Biochemist: What is the target, and where does the binder sit?

Structural biologist: It is a universal stress protein from Gammaproteobacteria. The site comprises a strand near its C terminus and the neighboring helices and loops. Structures and outcomes here are all computed, with no measurement behind them.

Biochemist: Here is the target sequence: MSEYGNIVVAADFSGEAPAVVRKGVALAKCFDAGIRLLHVIDYFPEDVPVDLIAPENEDPARFLMERAREQLRQLAIDAGCDTAATEVVFSSRSVAHEVVDYAGREGADLLVIGSHGRHGLSEILGATATGIAHRARCDLLVVRAGK

And the starting binder, a 78-residue minibinder: DDDDDDDVEFVLIRRKYKGGKLSLTITIFGDADDDDIAAAVSALLLLIAEENGPSKLNAKVTRKNGIAIITVTAEYDN

How do they meet?

Structural biologist: The binder's first strand pairs with the target's strand, backbone to backbone, while its helix lies against target I124, T130 and H134. Substitutions are always in the binder, and each mutant is compared with the parent, the best design so far.

Biochemist: What does R14K+I28F+E50D do?

Structural biologist: R14 rests on target D139, I28 on target I124, and E50 has no steady partner. The mutant is expected to be a weaker binder. K14 forms salt bridges with target E3 and D139, but F28 loses touch as the pose shifts, which may outweigh them.

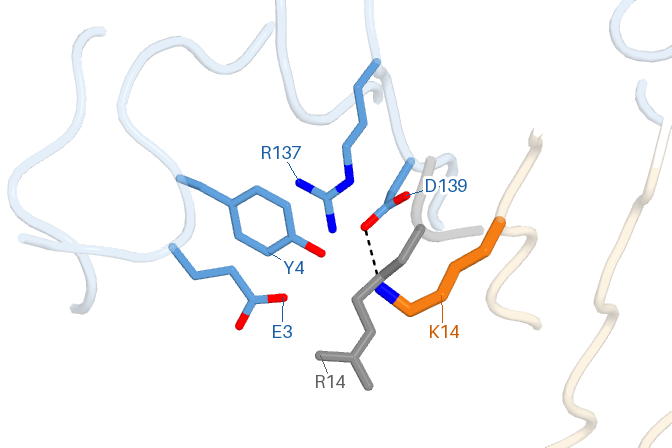
R14K near target E3, Y4, R137 and D139, with the old side chain gray, the new one orange and target residues blue. Here and below, any dashes link polar atoms that lie close in one sampled model; the text follows the consensus of the predictions, so the two can differ.

Biochemist: And V11M+L24I?

Structural biologist: V11 pairs its backbone with target V142, and L24 grazes target A133. The change is expected to hurt. M11 keeps the pairing and reaches target L121, I124 and L125, while I24 makes no lasting contact. Binder R15 loses its hold around target A136 and R137, so the added bulk may displace the strand's far end.

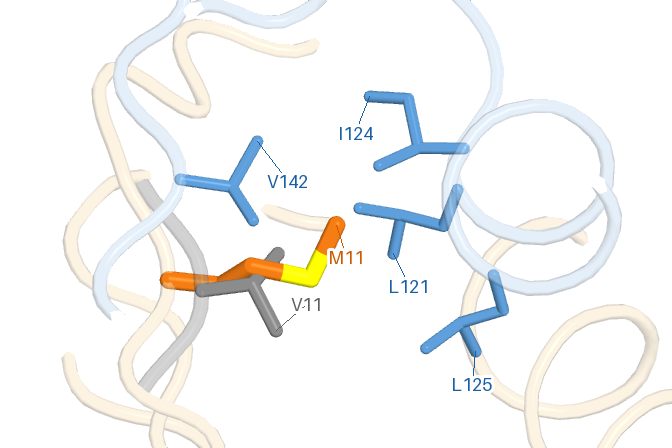
V11M with target L121, I124, L125 and V142.

Biochemist: What about D6E+E51A?

Structural biologist: D6 sits near the like charge of target E123, and its backbone hydrogen-bonds to target K147. E51 hydrogen-bonds to target H134 and forms a salt bridge with target R135. This mutant is less likely to bind, by the model. E6's backbone bonds to target R144 instead, and alanine cannot replace E51's polar contacts, a plausible cost.

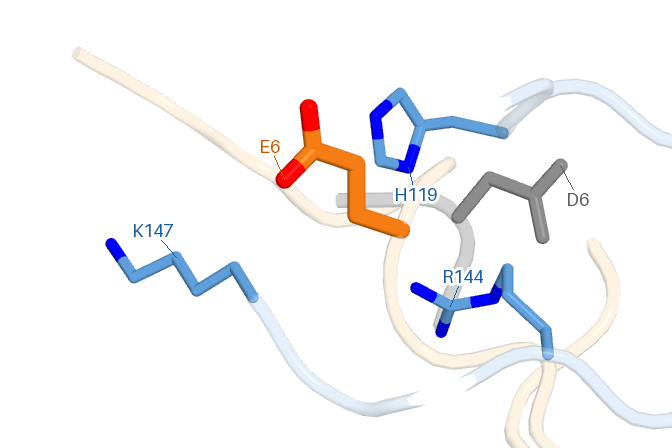
D6E near target H119, R144 and K147, with the old binder laid onto the new pose.

Biochemist: How does I13A+E51Q fare?

Structural biologist: I13 both pairs with and packs against target L140, while E51 holds target H134 and R135. A weaker binder is expected. A13 still meets target L140 and Q51 keeps target H134, but the salt bridge goes. Lost charge or reduced hydrophobic bulk could be responsible.

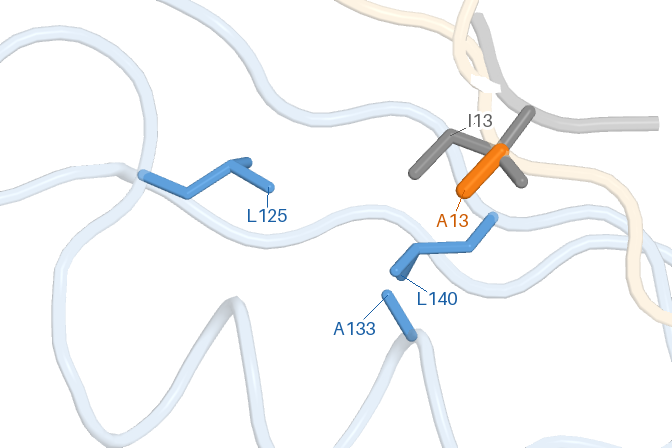
I13A with target L125, A133 and L140.

Biochemist: Take V11P+L47F.

Structural biologist: V11 pairs with target V142, and L47 lies against target T130 and H134. The mutant is far less likely to bind, by the model, and no reliable pose emerges. Proline lacks the backbone NH used in strand pairing, making it the natural suspect, though F47 could also crowd the helix.

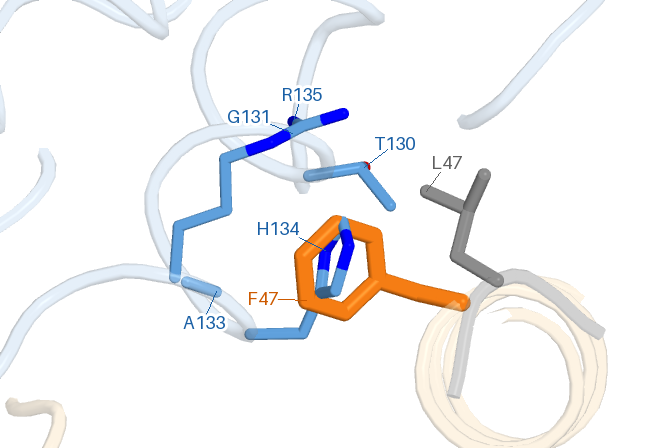
L47F near target T130, A133, H134 and R135, with the mutant laid onto the earlier design's pose.

Biochemist: What happens with D31T+E50D+V61T?

Structural biologist: None of these positions touches the target steadily. The combination is expected to hurt. The new residues make no steady contact either, yet the pose moves and binder I28 and D36 leave target I124. The contacts don't reveal why.

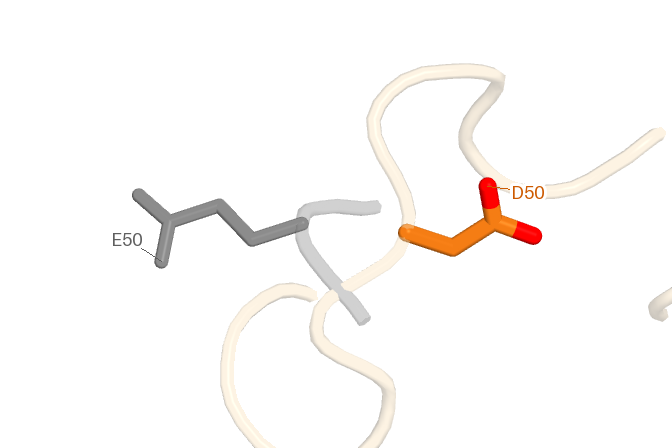
E50D, with the old binder laid onto the new pose and no target residue close enough to draw.

Biochemist: And L12N+A40S?

Structural biologist: L12 packs against target L141, and A40 brushes target S122 and I124. This is expected to be a much weaker binder, with no dependable placement on the target. Both substitutions put polar groups beside hydrophobic residues, and asparagine suits strands poorly, so either could contribute.

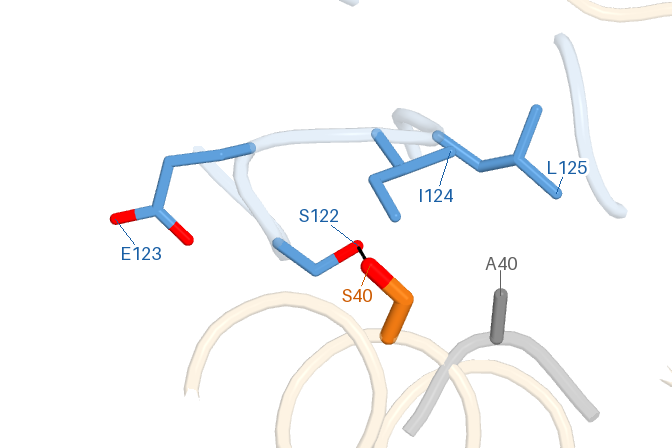
A40S with target S122, E123, I124 and L125.

Biochemist: What of I13L+R14K+A43L?

Structural biologist: I13 sits on target L140, R14 on target D139, and A43 only skims target T130. By the model, the mutant is less likely to bind. L13 keeps its backbone pairing but packs against target A133, K14 forms a salt bridge with target E3, and L43 reaches target L125. The shifted pose sacrifices contacts with target I124 and R144, perhaps offsetting those gains.

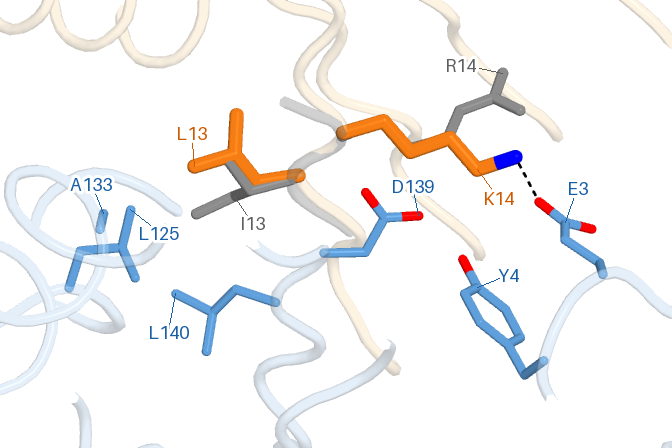
I13L and R14K with target E3, L125, A133, D139 and L140.

Biochemist: How about L24K+A32I+E51G?

Structural biologist: L24 and A32 lightly touch target A133 and I124, respectively, and E51 engages target H134 and R135. These substitutions are expected to hurt. None of the replacements holds the target, and binder L47 leaves target T130 and H134. Glycine may loosen the end of the helix, or lysine may disturb the binder's own packing.

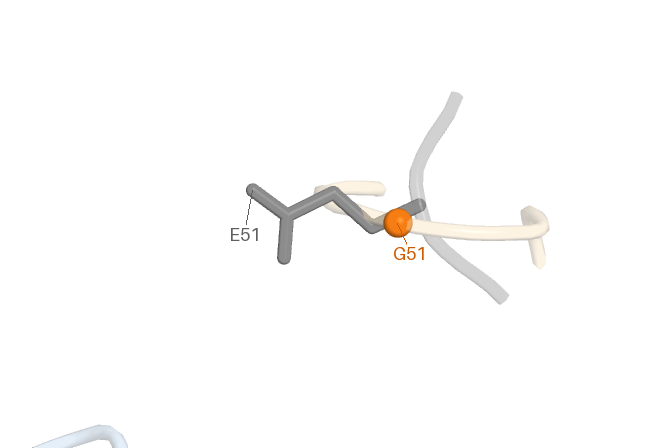
E51G, with the old binder laid onto the new pose and no target residue near enough to show.

Biochemist: What does D6Q+F10I give?

Structural biologist: D6 bonds through its backbone to target K147, and F10 covers target L141. The pair is expected to hurt badly. Q6 just grazes target R144 and I10 target L141 and V142, while binder R15 and I28 lose contacts. The strand may seat differently, but neither substitution can be singled out.

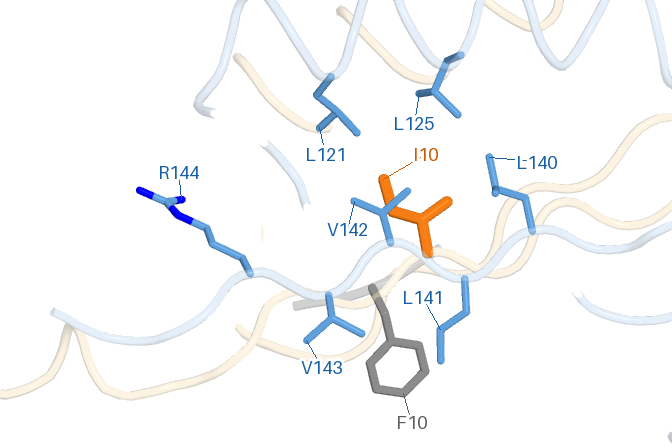
F10I with target L141, V142, V143 and their neighbors.

Biochemist: And E9D+E51Q?

Structural biologist: E9 pairs its backbone with target R144, and E51 contacts target H134 and R135. The result is expected to be a weaker binder. D9 retains the pairing, but Q51 lets go in a shifted pose. Every replacement of E51 so far removes its salt bridge, which suggests the charge helps this parent, although none is made alone.

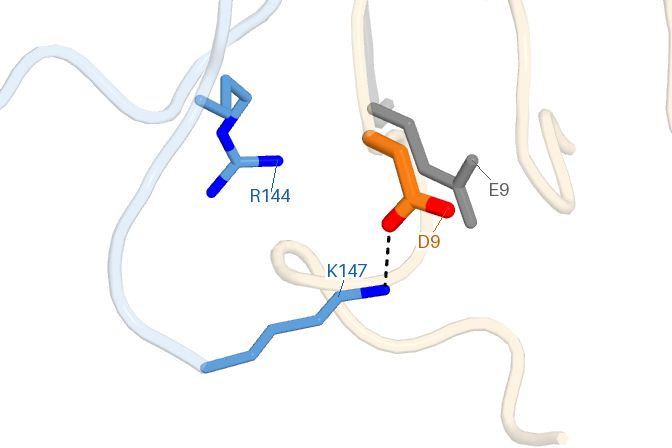
D9 replacing E9 beside target R144 and K147.

Biochemist: What about L12K+A32D?

Structural biologist: L12 lies on target L141, and A32 is at the fringe of target I124. Binding is less likely, by the model. K12 trades that packing for a hydrogen bond to target Y4, and D32 has no steady partner. Together with L12N, this suggests position 12 prefers a hydrophobic side chain.

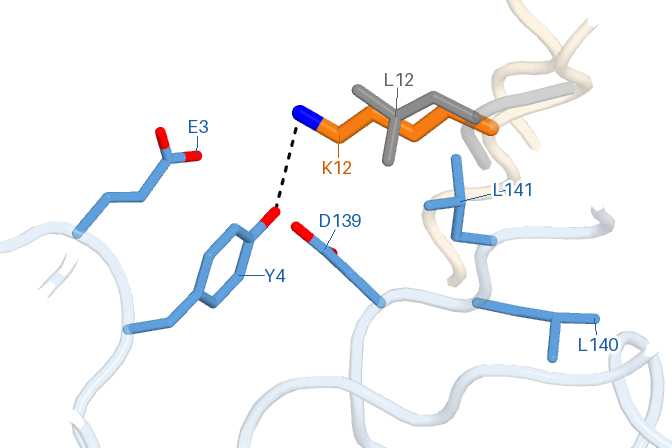
L12K with target E3, Y4, D139 and L141.

Biochemist: Suppose we take I13L+A43L, keeping R14.

Structural biologist: I13 packs against target L140, and A43 skims target T130. A weaker binder is expected. Again L13 turns to target A133 and L43 to target L125, while binder R15 slips from target R137 and D139. So the earlier setback with these leucines doesn't require R14K, and their altered packing may be the cause.

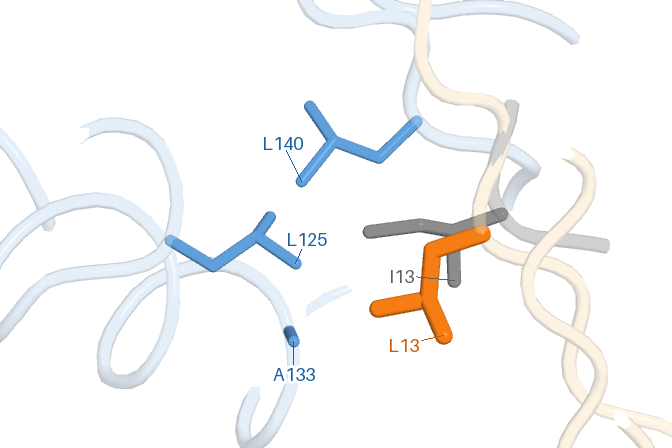
I13L with target L125, A133 and L140.

Biochemist: How does D3L+V8I+A43F do?

Structural biologist: D3 has no steady partner, V8 rests on target R144, and A43 hardly reaches target T130. This mutant is more likely to bind, by the model, and becomes the parent. The pose shifts: I8 packs against target L121 and I124, with a backbone bond to target R144, and F43 spans target L125, T130 and A133. L3 stays unengaged. Better hydrophobic coverage is the likely reason, with the ring reaching more surface than leucine did, though the credit can't be divided.

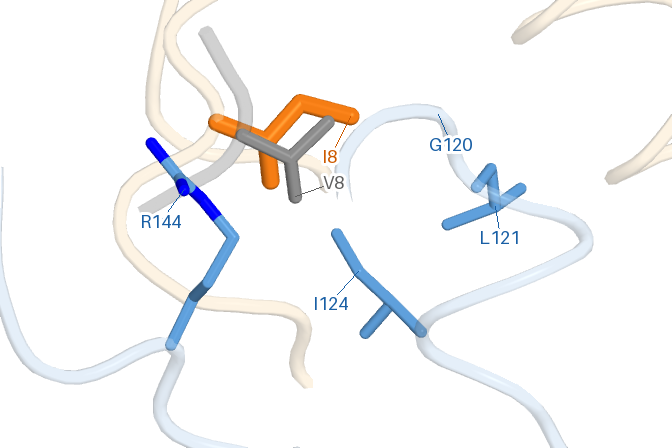
V8I with target G120, L121, I124 and R144.

Biochemist: On that parent, what does F29E+E50D do?

Structural biologist: F29 has no steady target contact, while E50 now packs against and hydrogen-bonds to target H134. The mutant is expected to be a far weaker binder. D50 keeps those interactions and E29 makes none, so the contacts explain little. Charging a hydrophobic strand position might destabilize the binder itself.

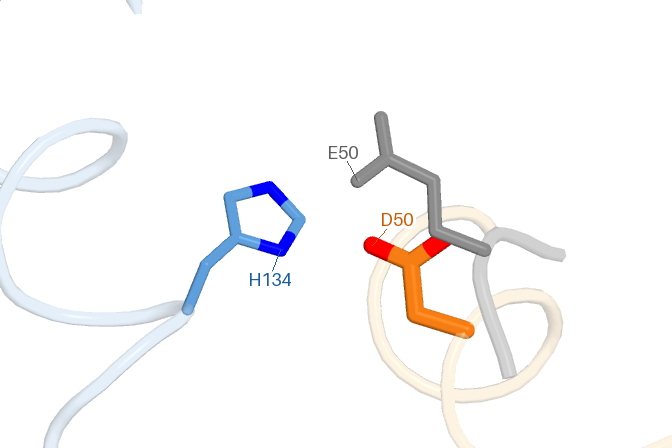
E50D beside target H134.

Biochemist: And I13L+R14K+A39D?

Structural biologist: I13 meets target L140, R14 now has salt bridges with target E3 and D139, and A39 touches target L121. The mutant is about as likely to bind, by the model, and the parent stays. L13 moves its packing to target A133, K14 keeps the bridge to target E3, and D39 still touches target L121. With the backbone pairing at position 13 intact, this parent seems to tolerate the combination.

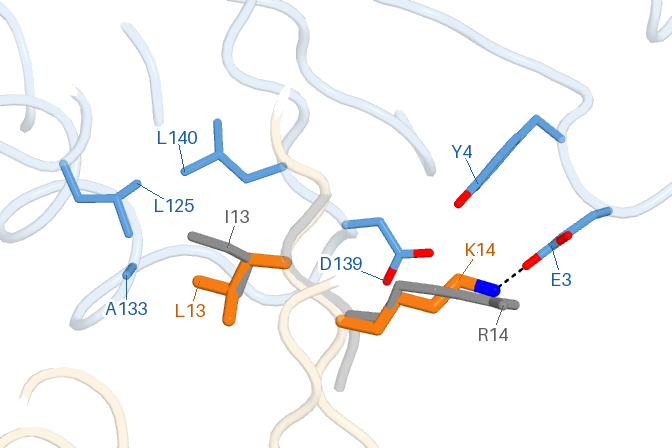
I13L and R14K near target E3, Y4, A133, D139 and L140.

Biochemist: What about D6R+L47N?

Structural biologist: D6 now only brushes target R144, and L47 packs against target A133 and H134. The change is expected to hurt. R6 makes glancing contact with target H119 and R144, and N47 hydrogen-bonds to target H134. That bond probably repays too little for the lost hydrophobic packing, though arginine beside arginine could also cost something.

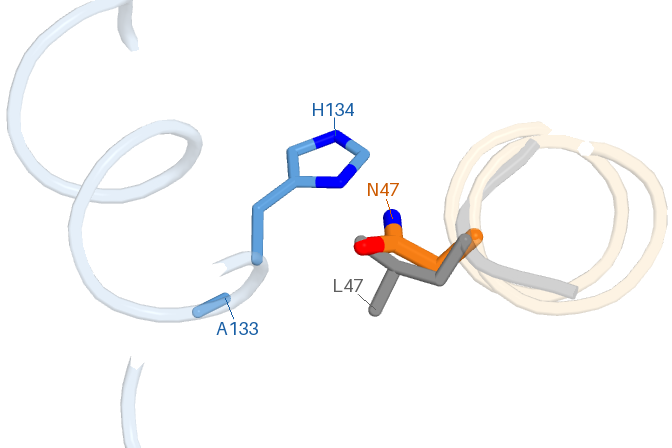
L47N with target A133 and H134.

Biochemist: And F10A+L46S?

Structural biologist: F10 packs against target K23, L141 and V143, and L46 grazes target H134. The mutant is expected to be a stronger binder and becomes the parent. A10 only skims target L141, V142 and V143, and S46 still grazes target H134, so new contacts don't explain the gain. Less bulk may let the strand settle, or serine may better suit the interface's edge. F10I came with a different parent and companion substitution, but at least here the ring is dispensable.

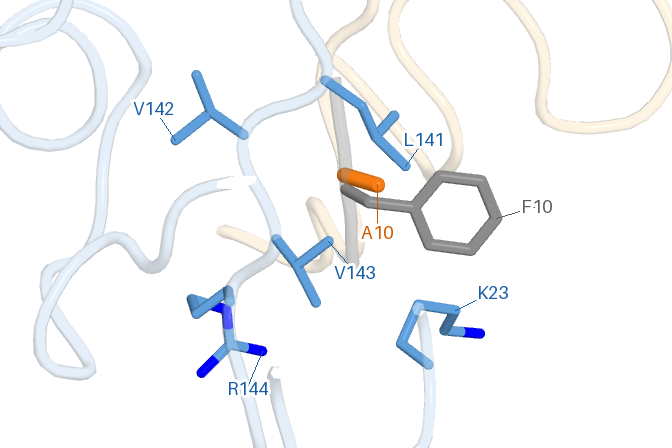
F10A with target K23, L141, V142, V143 and R144.

Biochemist: Which design is best overall?

Structural biologist: That one, carrying D3L+V8I+F10A+A43F+L46S. It is far more likely to bind than the starting design, by the model, and its interface is confidently predicted. Its sequence is: DDLDDDDIEAVLIRRKYKGGKLSLTITIFGDADDDDIAAAVSFLLSLIAEENGPSKLNAKVTRKNGIAIITVTAEYDN

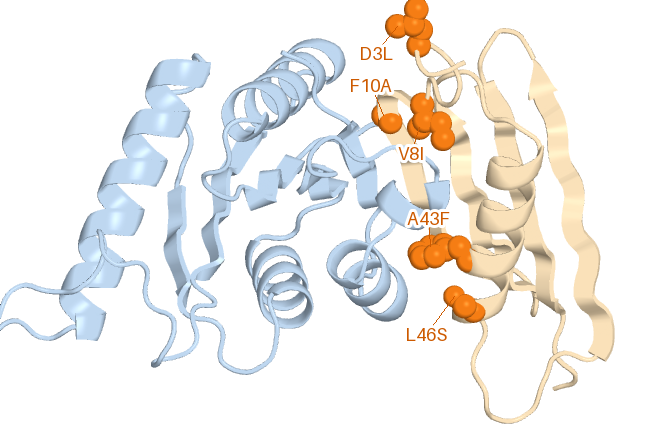
The final complex, with the target pale blue, the binder pale orange and side chains that differ from the start as orange spheres.

Biochemist: So what does this target want from a binder?

Structural biologist: The predictions favor a strand whose positions 9, 11 and 13 pair with the backbone of target R144, V142 and L140. Hydrophobic L12 covers target L141, position 14 offers a long basic side chain near target D139, and position 10 can be small.

They also favor hydrophobic coverage of the target's helices: branched I8 on target L121 and I124, aromatic F43 across target L125, T130 and A133, and L47 on target A133 and H134. Binder V11, I28, D36 and A39 gather around target L121.

They disfavor proline in the pairing strand, polar replacements at 12 or 47, and a charge at 29, even though that position has no steady target contact. Since every substitution comes with others, these preferences remain inferences about predicted binding.